Designing a minibinder against a Lactobacillales ASCH domain-containing protein

The target is an ASCH domain-containing protein from Lactobacillales, possibly one domain of it: MNQVEFYIKKFKNEHPEYTNKDIQAFAFGGGEAMASELARLVVMGEKCGTTSLYQLYKLENVEIPEVDDMSVVLDGRGNPTSIIKNTVVEVLKFKDITEHHARTEGEGDKTLDYWRNAHITFFTEAYKGRQDIKFDWESLVVFETFKVIYE

The starting design is a 90-residue minibinder: MTLEEKVHKLSTELSKDPEKYKKYKEEIRKKPKEDVKAVLEELEKEGYNVFDFDIDETVELIYSEDEEEKTEEQRFMVKWYIALLGLLIL

Predicted structure:
Amino acid sequence: MNQVEFYIKKFKNEHPEYTNKDIQAFAFGGGEAMASELARLVVMGEKCGTTSLYQLYKLENVEIPEVDDMSVVLDGRGNPTSIIKNTVVEVLKFKDITEHHARTEGEGDKTLDYWRNAHITFFTEAYKGRQDIKFDWESLVVFETFKVIYE
Amino acid sequence: MTLEEKVHKLSTELSKDPEKYKKYKEEIRKKPKEDVKAVLEELEKEGYNVFDFDIDETVELIYSEDEEEKTEEQRFMVKWYIALLGLLIL
Repeated sequence: MNQVEFYIKKFKNEHPEYTNKDIQAFAFGGGEAMASELARLVVMGEKCGTTSLYQLYKLENVEIPEVDDMSVVLDGRGNPTSIIKNTVVEVLKFKDITEHHARTEGEGDKTLDYWRNAHITFFTEAYKGRQDIKFDWESLVVFETFKVIYE
Repeated sequence: MTLEEKVHKLSTELSKDPEKYKKYKEEIRKKPKEDVKAVLEELEKEGYNVFDFDIDETVELIYSEDEEEKTEEQRFMVKWYIALLGLLIL
């Protein structure tokens, strides 16, 4: 049993109401240092949201996230740090992200300007050279709001 | 620190410091449009093209002093490009 499987089993033993829940693991961000910092912000209660590009779900033929979806948050070395549960899922245009969304996502100084700079920079690097991805102010994003339910 | 990390840091600083932003704008606008266009063309070649990127339109927005003519989104993108250009050519 790997470390993540053990963590999920421990959680389900302590919370049998989730025995049959599908719980996936992931790390935030685009690299080891960022993944570890964002996982820390989640545990501290400062990061309560995340943003992804809607079109990627369509390109990969997978469903967008839903309310009550649960995930293990990994740090940059693959260690489980917490379990989160989605409380709100919104699909909206990149330009329609608000100051409230930026505060909820909880990164940097929590301002909308920081949020925009961070996401423009991240998506530009992540999809550099991708001709099948269009990203602009009108692009749809999936904004997930979540809470930590287990540490 | 990567170029992208530097752009993010500088653009955030310019958002908080109007006098610094003004100075960066003035220094960039002293360059011929052709020089700025050439830098943007090289970035497009490298795949650095996120925002429905029309180079000629972007250059015109960078050099326009008519802020009332720009949307809020265009003003933000000008700031982001000013940060990028400041790092590359200043």

All structures and binding effects described here are predicted by computation, and none is measured in a laboratory.

The site centres on a helical stretch of the target, from D113 to Y127, and the loop that follows it. It mixes polar side chains such as N117 and T121 with nonpolar ones such as I120, F122 and W137. The starting binder meets it with helix 1 (including E4, H8, S11 and S15), a loop (V50, F51 and D52) and helix 5 (including F76 and W80). Each variant is made from the working design, meaning the best so far, and compared with it. All substitutions are in the binder.

1. Introduced into the binder, E46Q+F51K lowers the predicted affinity. Binder E46, in helix 3, has no steady target contact, whereas loop residue F51 rests against target I120 and W137. The variant cannot be placed reliably on the target, so its contacts are unknown. Putting a charge on that nonpolar patch is the likelier cause, although neither substitution is tested alone. The starting design is kept.

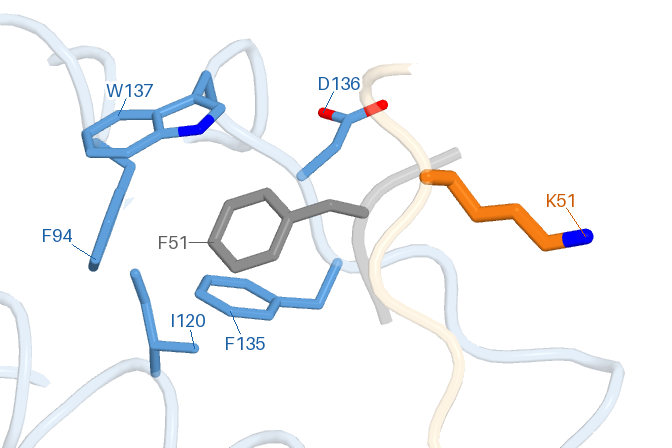
F51K beside target F94, I120, F135, D136 and W137, with the old side chain gray, the new one orange and target residues blue. The close-ups each come from a single predicted structure, whose polar contacts are dashed; the description keeps to bonds found in a majority of the models.

2. The H8V variant is predicted to be a far stronger binder than the working design. In helix 1, H8 lies against target Y114, N117, A118 and T121. Valine keeps these neighbours and adds F122, which suggests that a compact nonpolar side chain fits here better than a polar ring. Elsewhere, binder G47 gains a backbone hydrogen bond with target G129, and binder E4 loses its salt bridge to target K128. H8V is carried forward.

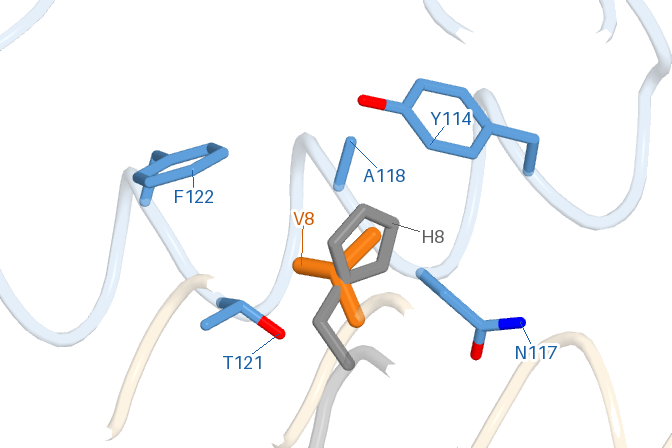
H8V among target Y114, N117, A118, T121 and F122.

3. Variant E4A brings a predicted gain in affinity. The glutamate, early in helix 1, touches target T121, F122 and E125, placing its negative charge close to that of E125. Alanine touches only F122, which binder E5 now reaches too. Relief of charge repulsion plausibly outweighs the lost packing. E4A joins the working design.

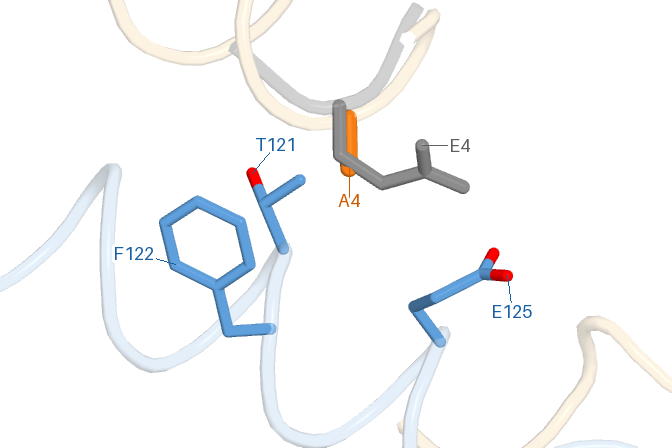
E4A with target T121, F122 and E125.

4. The S11A+S15N variant shows better predicted binding. In helix 1, S11 hydrogen bonds to target N117, and S15 rests on target D113. Afterwards, A11 still touches N117, while the hydrogen bond comes from N15, which also stays against D113. Binder W80 gains contact with N117 as well. Asparagine's longer reach may help, but the credit belongs to the pair, and both substitutions are kept.

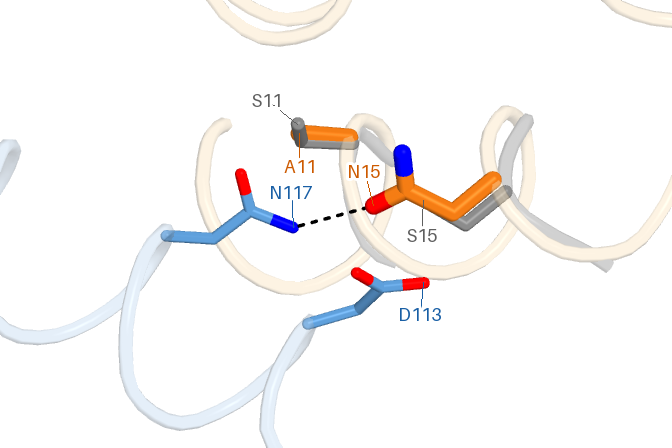
S11A+S15N with target D113 and N117.

5. Introduced into the binder, V7L leaves the computed affinity about the same. Valine and leucine at this helix 1 position both lean on target T121, although binder W80 loses its packing there. The extra carbon appears to offer no net benefit, and V7 stays.

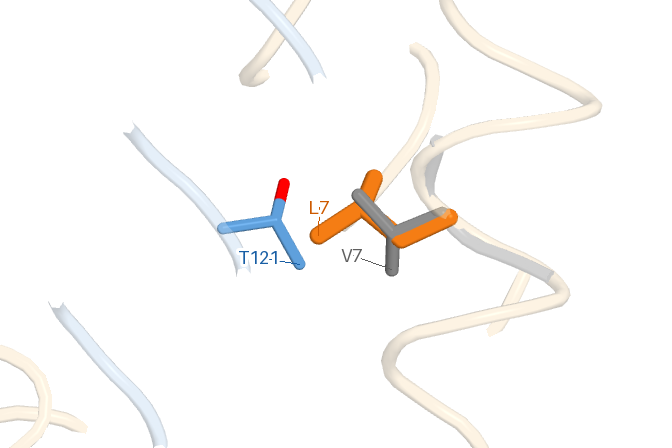
V7L beside target T121.

6. The V7I variant is predicted to bind much like the working design. Isoleucine also meets target T121, and binder A4 and Y48 pick up packing against target E125. Position 7 seems to tolerate all of these branched aliphatic side chains. The working design is unchanged.

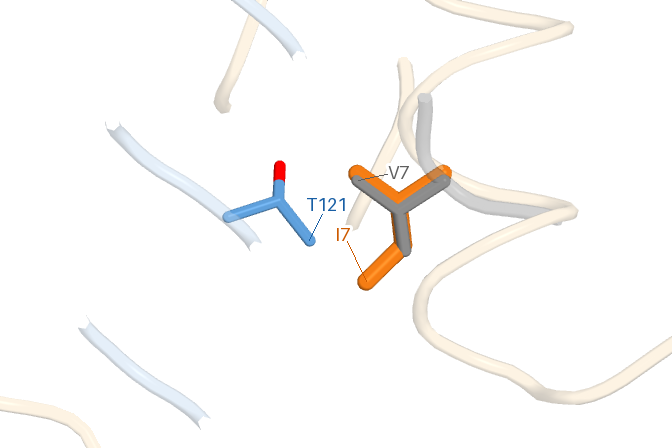
V7I beside target T121.

7. Variant N15A+N49D brings a predicted loss of affinity. Alanine at position 15 stays against target D113 but cannot make the side-chain hydrogen bond to N117. In the binder loop, N49 only grazes target Q131 and K134, whereas D49 forms a salt bridge with K134. The lost hydrogen bond may matter more than the new ion pair, though this variant cannot separate them. Neither substitution is kept.

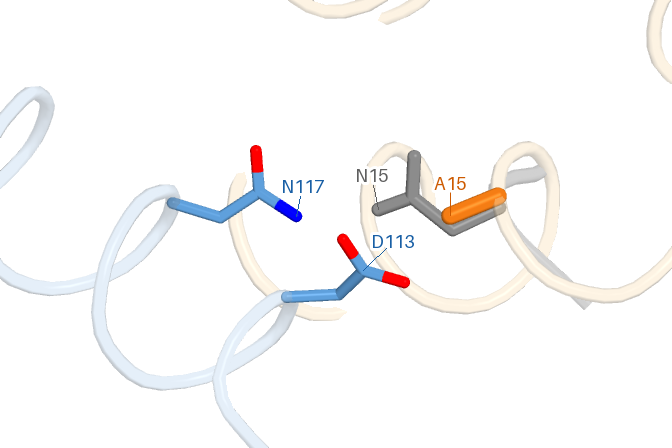
N15A with target D113 and N117.

8. The N15L variant shows poorer modelled binding. Leucine is close to asparagine in size and still touches target D113, but the hydrogen bond to target N117 disappears, and binder F76 loses contact with D113. This single substitution supports the inference that position 15 contributes through its polar amide. N15 is retained.

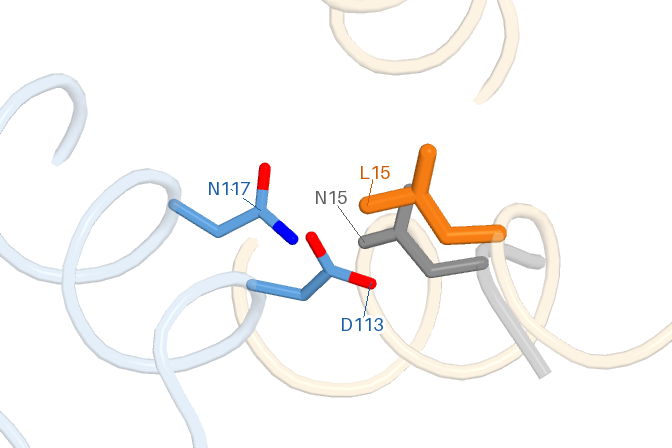
N15L with target D113 and N117.

9. Introduced into the binder, A4V roughly conserves the predicted affinity. Valine trades alanine's contact with target F122 for T121 and E125. Binder E5 and V8 also leave F122, while binder Y48 gains packing on E125. These changes appear to balance, consistent with the idea that removing the negative charge is what matters at position 4. A4 stays.

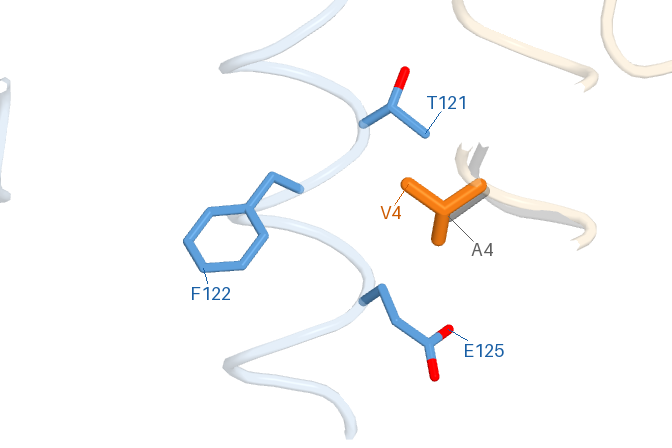
A4V with target T121, F122 and E125.

10. The A11I+F76R variant is expected to be a far weaker binder than the working design. Binder A11 touches target N117, while F76, in helix 5, spans target D113, R116, N117, I120 and W137. No trustworthy arrangement of the new complex emerges. Arginine would bring a positive charge near R116 and the nonpolar patch, and isoleucine might crowd N117, but either explanation is conjecture. Both substitutions are dropped.

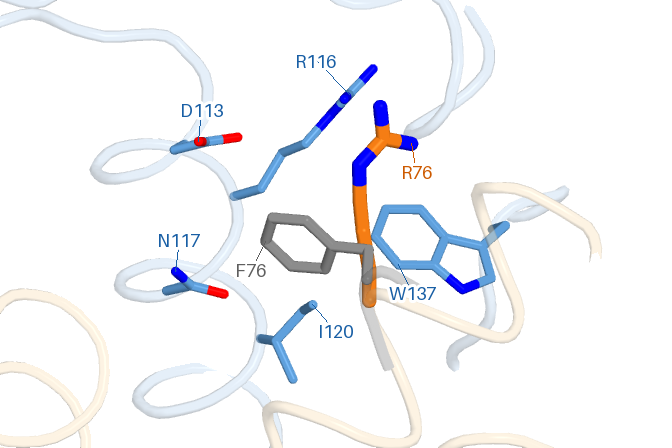
F76R among target D113, R116, N117, I120 and W137.

11. Variant F76L brings a large predicted loss of affinity. Leucine keeps target R116, I120 and W137 but no longer reaches D113 or N117. Helix 1 is affected too, as binder A4 and E5 leave target F122 and binder V7 leaves target T121. Nonpolar character alone seems insufficient, and the flat phenyl ring may help seat both helices. F76 is retained.

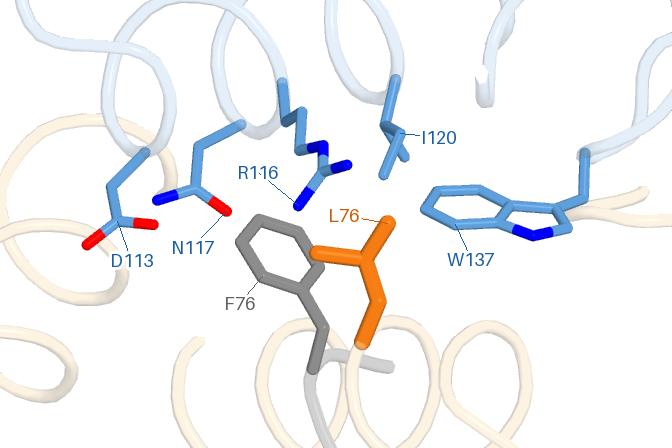
F76L among target D113, R116, N117, I120 and W137.

12. The W80F variant shows poorer computed binding. In helix 5, W80 covers target N117, I120 and T121 and hydrogen bonds to T121. Phenylalanine, smaller and lacking the indole NH, loses that bond and the N117 contact. Helix 1 also sheds packing on target T121 and F122. A new salt bridge from binder E46 to target K128 apparently fails to compensate, and W80 stays.

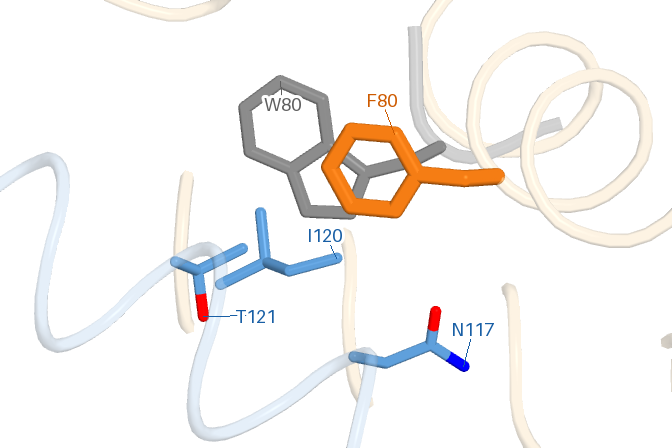
W80F with target N117, I120 and T121.

13. Introduced into the binder, V8P+E73R severely compromises the predicted affinity. P8 keeps valine's contacts except target F122, and R73, in helix 5, touches target W137 as E73 does. Binder A4 and E5 also lose F122, and binder N15 shifts its hydrogen bond from target N117 to D113. Proline lacks a backbone NH and may distort helix 1, though the charge reversal could also contribute. Neither substitution is kept.

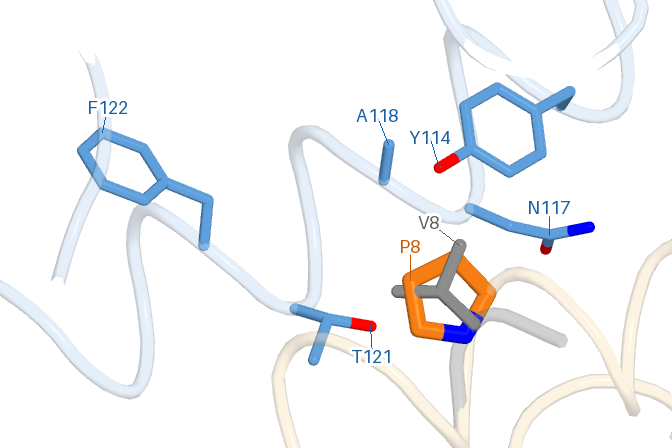
V8P among target Y114, N117, A118, T121 and F122.

14. The A11E+E46K variant is modelled as a weaker binder than the working design. Unlike alanine, E11 hydrogen bonds to target N117, but it also brings a negative charge near target D113. Binder N15 again switches its bond from N117 to D113, and helix 1 loses some packing. Position 46 only brushes target K128 with either side chain, so position 11 is the likelier cause, though it is not isolated. The working design stands.

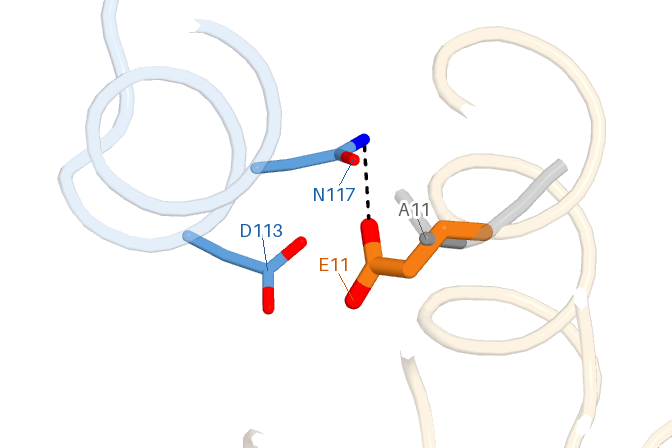
A11E with target D113 and N117.

15. Variant F76W brings a large loss in predicted affinity. Tryptophan keeps target R116 and W137 but loses D113, N117 and I120. Binder M77 comes away from target I120 and W137, and binder N15 loses its bond to N117. The larger ring may hold the surfaces apart. Taken with F76L, this suggests a site selective for phenylalanine's shape, and F76 stays.

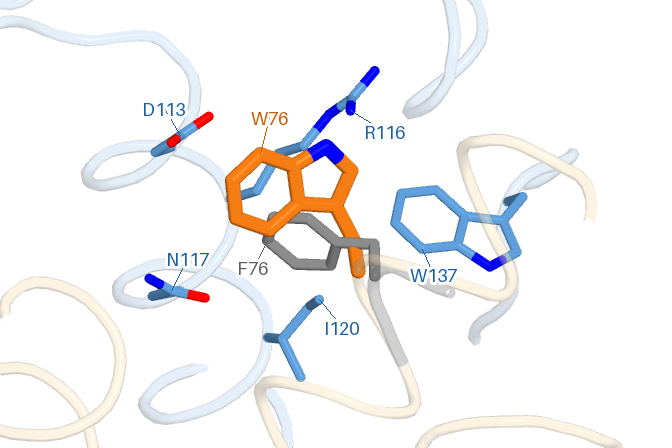
F76W among target D113, R116, N117, I120 and W137.

The best design overall carries E4A+H8V+S11A+S15N. It is predicted to bind far better than the start, and its interface is modelled with confidence.

Its sequence is: MTLAEKVVKLATELNKDPEKYKKYKEEIRKKPKEDVKAVLEELEKEGYNVFDFDIDETVELIYSEDEEEKTEEQRFMVKWYIALLGLLIL

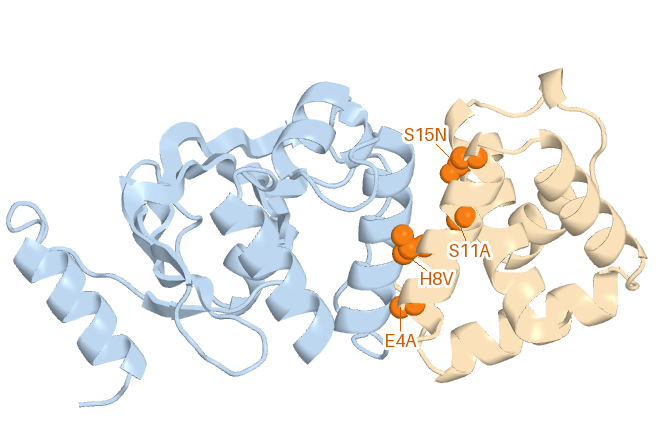
The whole final complex, with the target pale blue, the binder pale orange and the side chains of E4A+H8V+S11A+S15N as orange spheres.

On binder helix 1, the predictions favor a compact nonpolar valine at position 8, a small uncharged residue at 4, and alanine at 11 paired with asparagine at 15, which hydrogen bonds to target N117. Position 7 accepts valine, leucine or isoleucine. Around target I120, they favor an aromatic cluster of binder F76, W80 and probably F51, with W80 also hydrogen bonding to target T121. Backbone hydrogen bonds from the binder loop to target G129 and F135 extend the modelled interface.

The predictions argue against an acidic residue at binder position 4, a nonpolar one at 15, a smaller or larger side chain at 76, and phenylalanine at 80. Less certainly, because the evidence comes from paired substitutions, they also discourage proline within helix 1, an acidic residue at 11, and positive charges facing target I120 and W137.